# Shaping a minibinder for a CDC48 domain-containing protein

The target is a CDC48 domain-containing protein from the archaeal family Thermococcaceae, and the sequence used here may be a single domain of it. The binding site spans a helix, nearby strands and the adjoining loops.

Target sequence: MKIVLKPLFDAELPAGFEEIIRSKLVGREVKTGETVEIDLLGRPLAYKVVLADPSPMKVSKNTRIEITRSEVKEITLEFDEEVREVLPFSKGLVIVLENEVRIYNWSGQKIYSREFEELKEVRVAEGKVVVVHGSKVTVIEP

The starting minibinder, 63 residues long: NRREKFRFEQKFPDKSERPAMRYYRRFVRAFSRFLAPLGFPSTFRNRWDSDTGILTIDLELSD

Predicted structure:
Amino acid sequence: MKIVLKPLFDAELPAGFEEIIRSKLVGREVKTGETVEIDLLGRPLAYKVVLADPSPMKVSKNTRIEITRSEVKEITLEFDEEVREVLPFSKGLVIVLENEVRIYNWSGQKIYSREFEELKEVRVAEGKVVVVHGSKVTVIEP
Amino acid sequence: NRREKFRFEQKFPDKSERPAMRYYRRFVRAFSRFLAPLGFPSTFRNRWDSDTGILTIDLELSD
């Protein structure tokens, strides 16, 4: 589980500040695109949740917390198996795993996931995702 | 009268105190720079355990 936060205030956060944030957020549910505040002796510190993976998620002591200040957005998606293929399209990314197709929007949120037996081929055309599996063709309209 | 306390731990596999104290000084400098505009007092303490190679940093904020 991971969250990426962007400070909505102009300050350089010291290394290790993530531990303060974690201690304040443990037990709270967060989602991608939300604004969260932590209180530090009456001082509200606001953050944009740039990514929550999964979304929504409940913050725990084991949640990885990253801070970004960059105007250039960078999102890293992690998988517990090799990625066979990445197919970009107008609405995001199609990730092809061994027997699963996942679709993520450009914000990094998973919007579709399905396992397919005998997964052979995945194509993207005209904003649609076409899956060839066994003797079947499935069309996904995200 | 309000206080908030935070504890940070950093492991140094070589169990060498000099790198740990260098880390501590940088930690204090960076946190102090961040905390100064917020306008409340802060206190830093450290504890070095040479047997485990763990540096413990305690930060207390008060108003």
């Amino acid at each position: 589980m991971k969250i990426v936060l962007k400070p909505l205030f102009d300050a350089e956060l010291p290394a290790g500040f993530e531990e303060i944030i974690r201690s304040k957020l443990v037990g709270r549910e967060v989602k991608t695109g939300e604004t969260v505040e932590i209180d530090l002796l009456g001082r509200p510190l606001a953050y944009k949740v740039v990514l929550a993976d999964p979304s929504p998620m409940k913050v725990s002591k084991n949640t990885r917390i990253e801070i970004t200040r960059s105007e250039v957005k960078e999102i890293t998606l992690e998988f517990d198996e090799e990625v066979r293929e990445v197919l970009p399209f107008s609405k995001g990314l199609v990730i092809v795993l061994e027997n699963e197709v996942r679709i993520y929007n450009w914000s990094g949120q998973k919007i579709y996931s399905r396992e397919f037996e005998e997964l052979k081929e995945v194509r993207v055309a005209e904003g649609k995702v076409v899956v060839v599996h066994g003797s079947k063709v499935t069309v996904i309209e995200p | 009268n309000r206080r908030e306390k935070f504890r940070f731990e950093q492991k140094f596999p070589d169990k060498s105190e000099r790198p740990a104290m260098r880390y501590y000084r940088r930690f204090v400098r960076a946190f102090s720079r961040f905390l100064a505009p917020l306008g409340f007092p802060s206190t830093f303490r450290n504890r070095w355990d040479s047997d485990t190679g763990i540096l413990t940093i305690d930060l207390e904020l008060s108003d």

Each step changes the best design so far and is compared with it. All structures and outcomes are computed from models of the complex, and none is measured.

## Step 1: F31H and P41R

Phe31, on the binder's helix, lies against target Pro14, Gly16, Phe17 and Ile20, while Pro41, in a binder loop, has no steady contact. With both replaced, predicted binding is essentially unchanged, and the starting design stays. His31 keeps only Pro14, and Arg41 finds no lasting partner. The contacts do not explain why this smaller footprint costs so little.

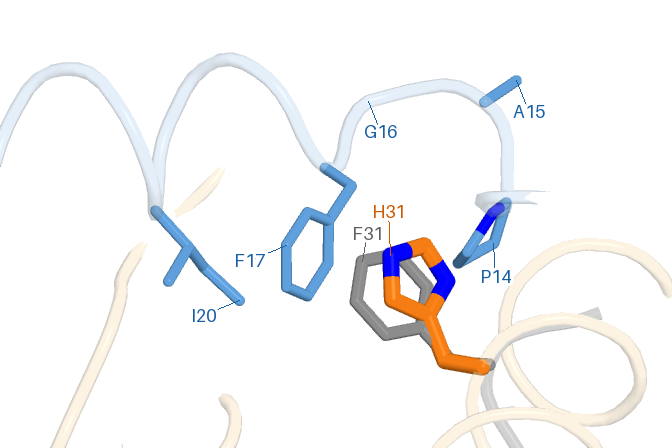
F31H near target Pro14, Phe17 and Ile20, with the old side chain gray, the new one orange and target residues blue. Throughout, dashed lines are the polar contacts of just the one model drawn; the text goes by what most predictions agree on, which may be fewer bonds.

## Step 2: F6V and L38W

On the binder's first strand, Phe6 touches target Ile20, Lys24 and Leu40; on its helix, Leu38 makes a backbone hydrogen bond to target Arg43. The pair is predicted to impair binding severely. The binder can no longer be placed reliably. Valine may be too small or tryptophan too bulky, but their effects cannot be separated.

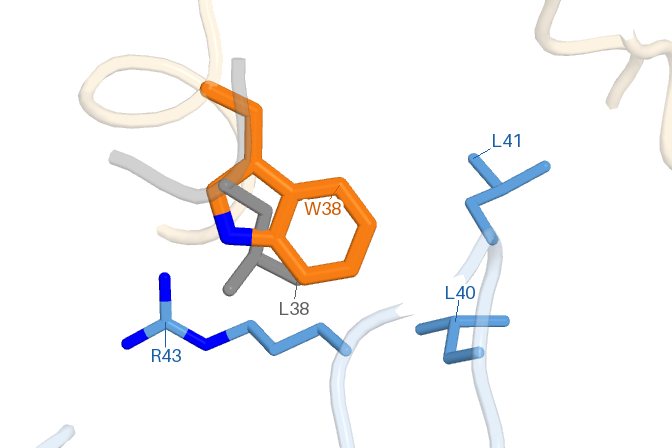
L38W beside target Leu40, Leu41 and Arg43.

## Step 3: F8A

Phe8, further along the binder's first strand, rests on Glu19 and Ile20 of the target helix. The alanine variant is expected to be a much weaker binder. No dependable complex emerges, probably because a methyl group cannot cover the surface that the ring buries.

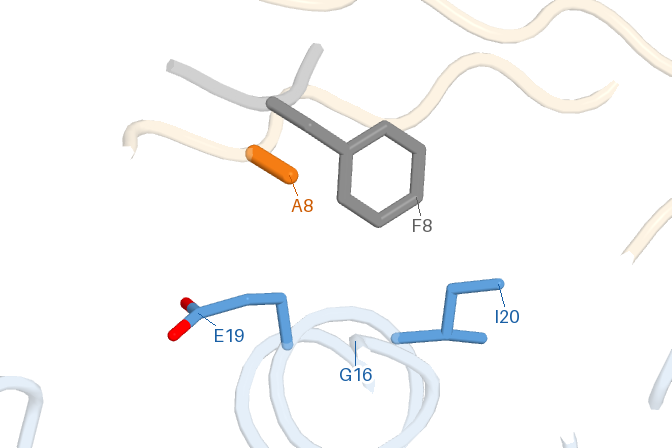
F8A with target Gly16, Glu19 and Ile20.

## Step 4: L35F and P37G

Neither Leu35 nor Pro37, both in the binder's helix, touches the target consistently. Predicted binding is improved, and this becomes the best design so far.

Phe35 now reaches target Phe17 and Ile20, and binder Phe31 picks up target Ala15, although a few contacts elsewhere fade. Gly37 stays off the interface. The larger ring plausibly fills a hydrophobic gap, while removing proline may ease strain in the helix, so either change could contribute.

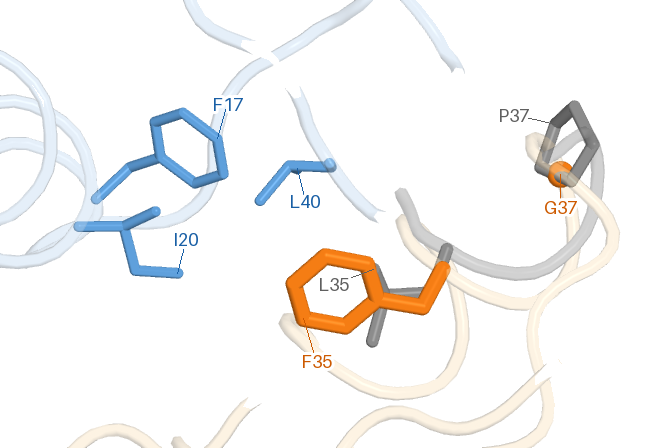
L35F and P37G with target Phe17, Ile20 and Leu40.

## Step 5: R2V and F34N

Arg2, on the binder's first strand, leans on target Leu41 and hydrogen-bonds to its backbone. Phe34, on the binder's helix, covers target Ala11, Leu13, Pro14 and Phe17. Together the changes are predicted to be highly damaging, and the binder's position becomes uncertain. Polar asparagine seems poorly suited to that greasy patch, and valine's side chain cannot donate a hydrogen bond.

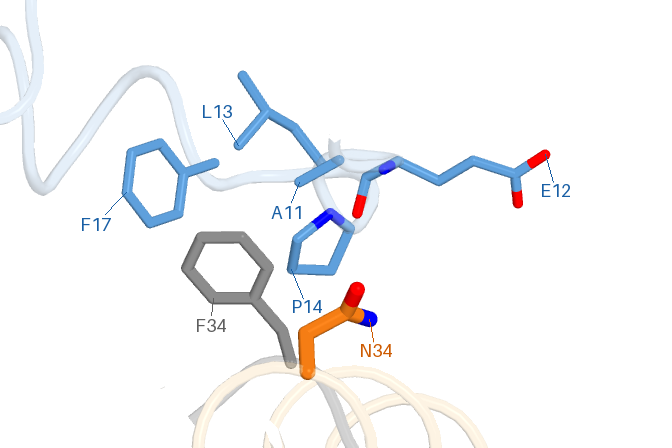
F34N, overlaid on the earlier design's pose, near target Ala11, Leu13, Pro14 and Phe17.

## Step 6: F31D and L38E

Binder Phe31 lies along the target from Pro14 to Phe17, and binder Leu38 holds target Arg43 through its backbone. Making both acidic is expected to reduce affinity sharply. The model settles on no trustworthy arrangement, perhaps because carboxylates are costly to strip of water against a nonpolar surface.

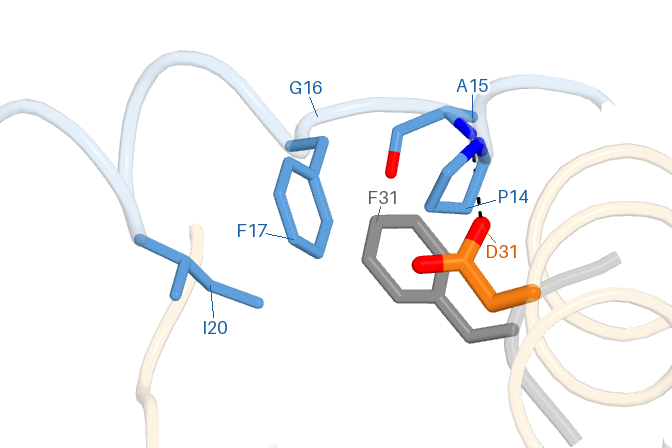
F31D alongside target Pro14 through Phe17, and Ile20.

## Step 7: R3V

Arg3, on the binder's first strand, only grazes target Leu41. Valine is predicted to be tolerated, with no clear gain, and is not kept. It brushes Leu41 just as lightly, while binder Glu4 regains a hydrogen bond to that residue's backbone. Side chains alternate sides along a strand, so position 3 probably points away from the face its neighbors use.

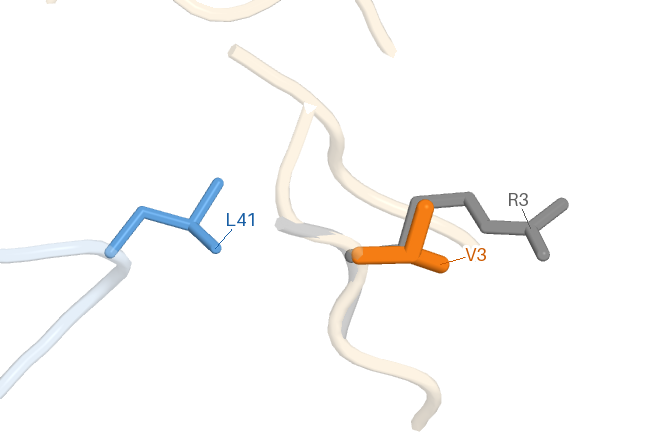
R3V next to target Leu41.

## Step 8: L61K

Leu61, on the binder's third strand, makes only glancing contact with target Leu40 and Leu41. With lysine here, predicted binding is greatly reduced, and no convincing complex forms. Such light contact hardly explains the loss. The leucine may support the binder's own core, or the new charge may sit too near the target's leucines.

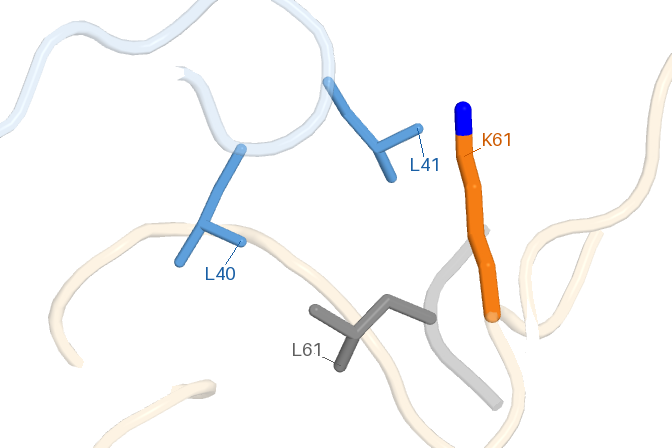
L61K, superimposed on the earlier design's pose, with target Leu40 and Leu41.

## Step 9: F40W and D63Y

Phe40, in a binder loop, presses against target Leu40, Leu41 and Arg43, while the binder's terminal Asp63 skims target Leu41. This variant is expected to be a far weaker binder. Trp40 keeps the same partners, Tyr63 has none that last, and binder Leu61 even gains contact. The contacts offer no clear cause, though crowding by tryptophan and loss of the aspartate's charge are candidates.

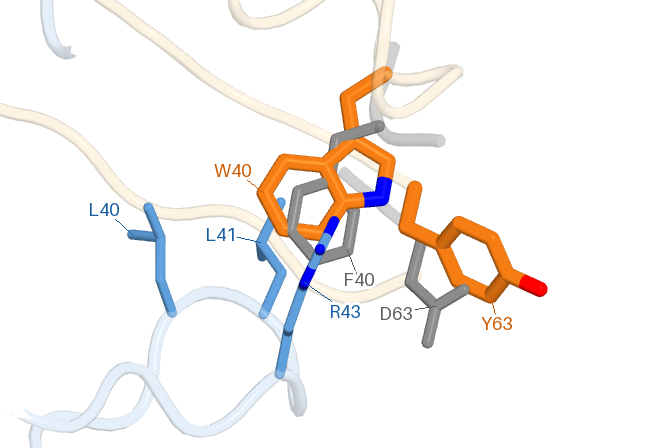
F40W and D63Y near target Leu40, Leu41 and Arg43.

## Step 10: E4M

Glu4, on the binder's first strand, forms a salt bridge with target Lys24 and touches target Leu41. Methionine is predicted to impair binding greatly, leaving the binder without a well-defined position. Since methionine is similar in length but neutral, the missing charge pair is the likely reason.

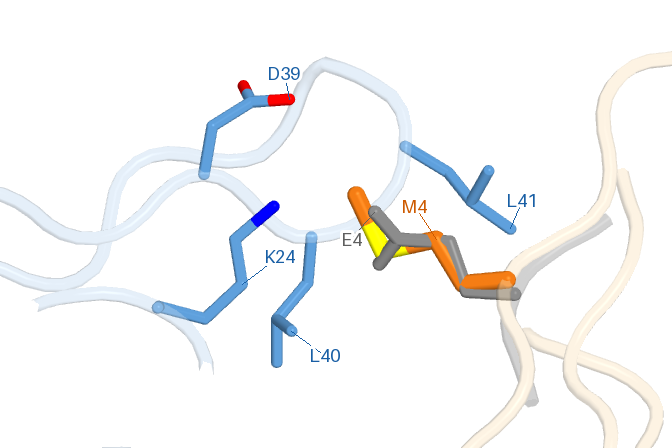
E4M among target Lys24, Asp39, Leu40 and Leu41.

## Step 11: F6A and F34W

Binder Phe6 sits against target Ile20, Lys24 and Leu40, and binder Phe34 against target Ala11, Leu13, Pro14 and Phe17. Shrinking one and enlarging the other is expected to reduce affinity drastically. The modelled complex is too uncertain to read contacts from. Alanine could leave a cavity, tryptophan could crowd the target loop, or both.

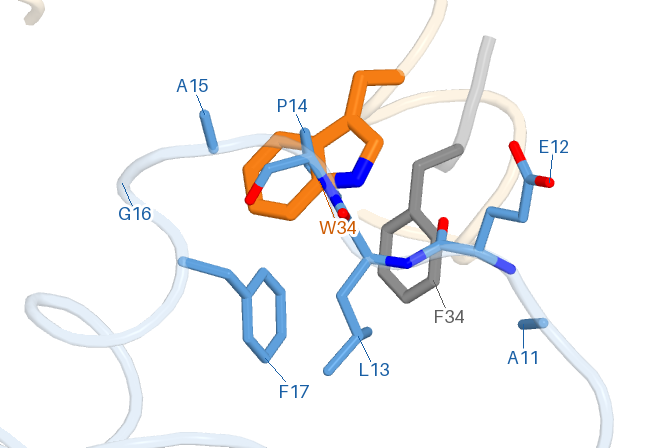
F34W, laid over the earlier design's pose, beside target Ala11 through Phe17.

## Step 12: F31H

Binder Phe31, which covers target Pro14 through Phe17, now changes alone. Predicted binding is reduced. His31 again touches only Pro14, suggesting that a smaller, more polar ring covers this stretch less well. The same change came at no clear cost in step 1, so its effect may depend on the accompanying P41R or on the helix changes from step 4.

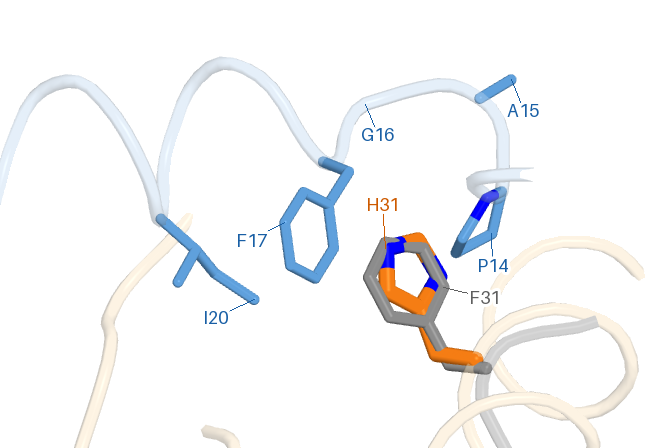
F31H with target Pro14, Ala15, Gly16, Phe17 and Ile20.

## Step 13: F40L

The binder's loop residue Phe40 contacts target Leu40, Leu41 and Arg43. Leucine is predicted to be advantageous, and it joins L35F and P37G in the best design so far.

The binder's new Leu40 keeps the same partners. Binder Gly39 adds a backbone hydrogen bond to target Arg43 and binder Asp63 settles against target Leu41, although binder Arg2 now lies near the like charge of Arg43. A smaller hydrophobic side chain may let the loop fit more closely.

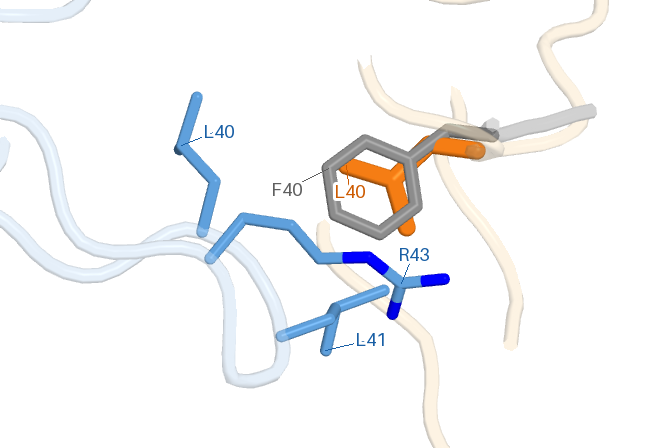
Binder change F40L beside target Leu40, Leu41 and Arg43.

## Step 14: F6L and L38G

Binder Phe6 now touches target Ile20, Ser23, Lys24 and Leu40. Binder Leu38 meets target Leu45 as well as bonding to Arg43. Trimming both is predicted to be very damaging, with no reliable docking. Leucine offers less surface than the ring, while glycine removes a side chain and may loosen the helix; either could be responsible.

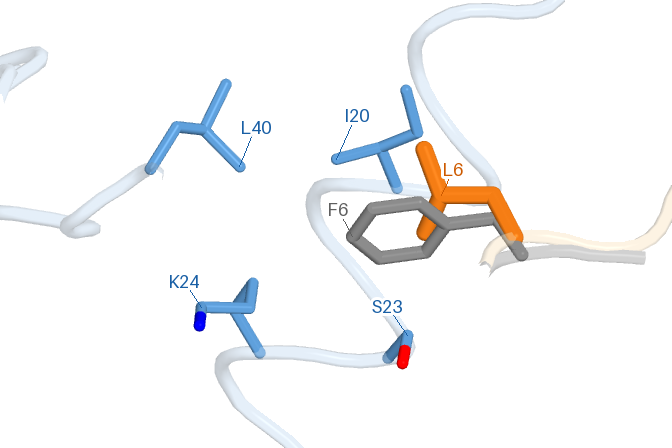
F6L, overlaid on the earlier design's pose, near target Ile20, Ser23, Lys24 and Leu40.

## Step 15: G39K

Gly39, in the binder's loop, hydrogen-bonds through its backbone to target Arg43. With lysine, predicted binding is about the same, so glycine stays. The bond survives, presumably because a main-chain interaction asks little of the side chain as long as the loop keeps its shape.

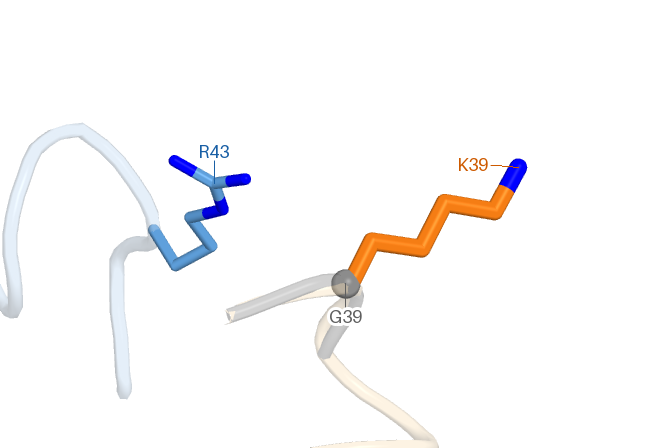
G39K next to target Arg43.

## Step 16: L38E

Binder Leu38 combines a backbone bond to target Arg43 with nonpolar contact to target Leu45. Glutamate is predicted to impair binding heavily. The bond remains, but the Leu45 contact goes, as does the one between binder Leu40 and target Leu40. Despite the nearby arginine, this position appears to need a hydrophobic side chain more than an opposite charge.

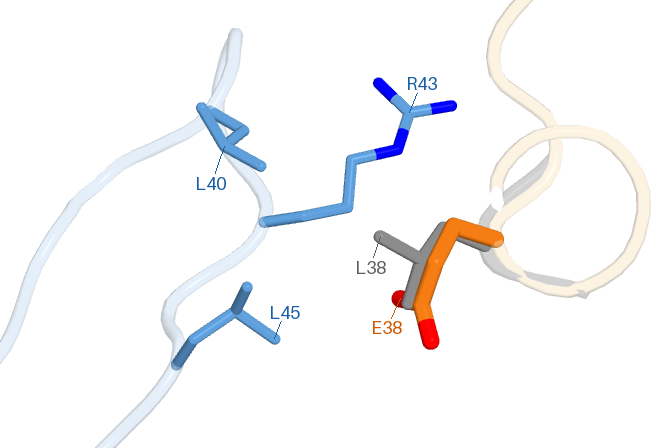
L38E with target Leu40, Arg43 and Leu45.

## Step 17: E4M and F8Y

Binder Glu4 pairs with target Lys24 and touches Leu41, while binder Phe8 lies on target Glu19 and Ile20. The variant is expected to be a weaker binder.

Met4 touches target Leu40 and Leu41, with no salt bridge. Tyr8 hydrogen-bonds to the backbone of target Gly16 and keeps Glu19 but leaves Ile20, and binder Phe6 loses target Ser23, Lys24 and Leu40. The strand seems to shift. The loss is milder than in step 10, but both F8Y and F40L distinguish the two variants, so tyrosine cannot take the credit.

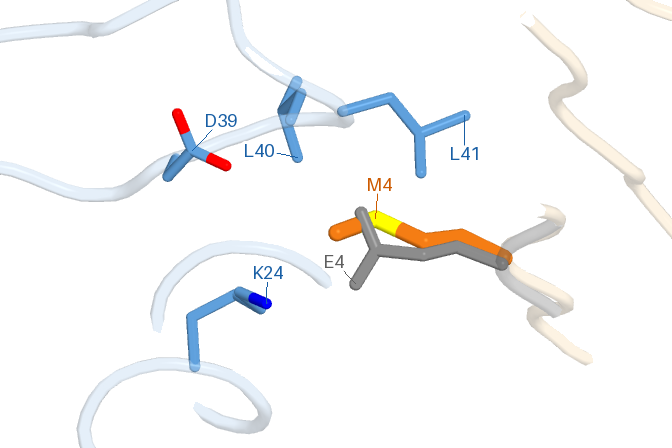
E4M near target Lys24, Asp39, Leu40 and Leu41.

## Step 18: R2W and F34N

Binder Arg2 touches target Leu41 and bonds to its backbone, close to target Arg43. Binder Phe34 nestles among target Leu13, Pro14, Phe17 and Leu45. Replacing both is expected to reduce affinity steeply, and no credible binding mode remains. F34N is shared with step 5, which casts suspicion on it, but both variants also lose Arg2.

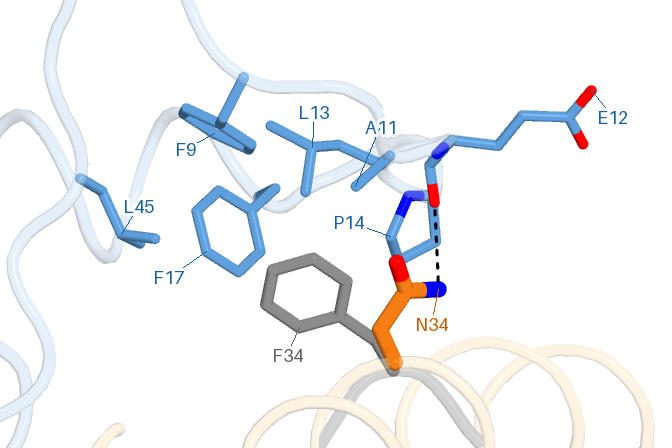
F34N among target Leu13, Pro14, Phe17 and Leu45.

## Step 19: E4K

This change reverses the charge of binder Glu4, the salt-bridge partner of target Lys24. Predicted binding is strongly reduced. Lys4 still touches target Leu41 but sits near a like charge, and binder Phe6 loses its contact with Lys24. Together with the methionine variants, this suggests that the negative charge is what matters here.

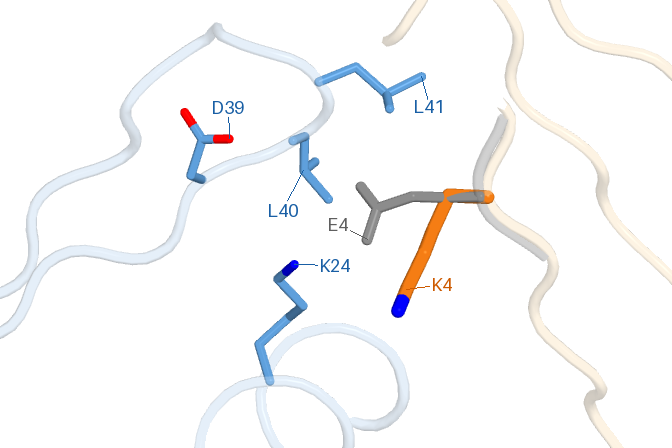
E4K beside target Lys24, Asp39, Leu40 and Leu41.

## What this target wants from a binder

The best design overall comes from step 13 and carries L35F, P37G and F40L. It is expected to be a much stronger binder than the start, and its interface is modelled with confidence.

Final sequence: NRREKFRFEQKFPDKSERPAMRYYRRFVRAFSRFFAGLGLPSTFRNRWDSDTGILTIDLELSD

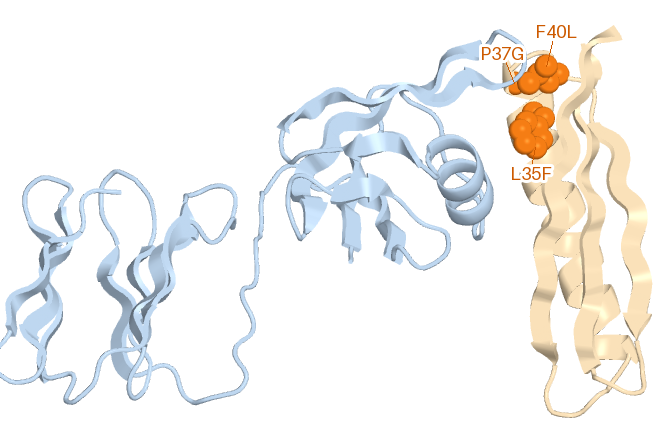
The final complex, with the target pale blue, the binder pale orange and side chains that differ from the start as orange spheres.

The predictions favor a broad hydrophobic face. Binder Phe6 and Phe8 cover the target helix around Ile20, while binder Phe31, Phe34 and Phe35 gather around target Phe17 and the loop before it. Leucine suits binder position 38, against target Leu45, and is preferred to phenylalanine at position 40, against target Leu40, Leu41 and Arg43.

Polar contacts frame that face. The models favor an acidic residue at binder position 4, opposite target Lys24. Binder Arg2 bonds to the backbone of target Leu41, and target Arg43 is held by the backbone of binder positions 38 and 39 and by a salt bridge from binder Asp63. Binder positions 3 and 39 each tolerate the substitution tried.

The predictions argue most directly against removing the ring at binder position 8, neutralizing or reversing position 4, and putting glutamate at 38 or lysine at 61. Histidine at 31 is unfavorable in at least one context. Replacing binder Phe6 or Phe34, or putting tryptophan at 38 or 40, also looks risky, though that evidence comes only from paired changes.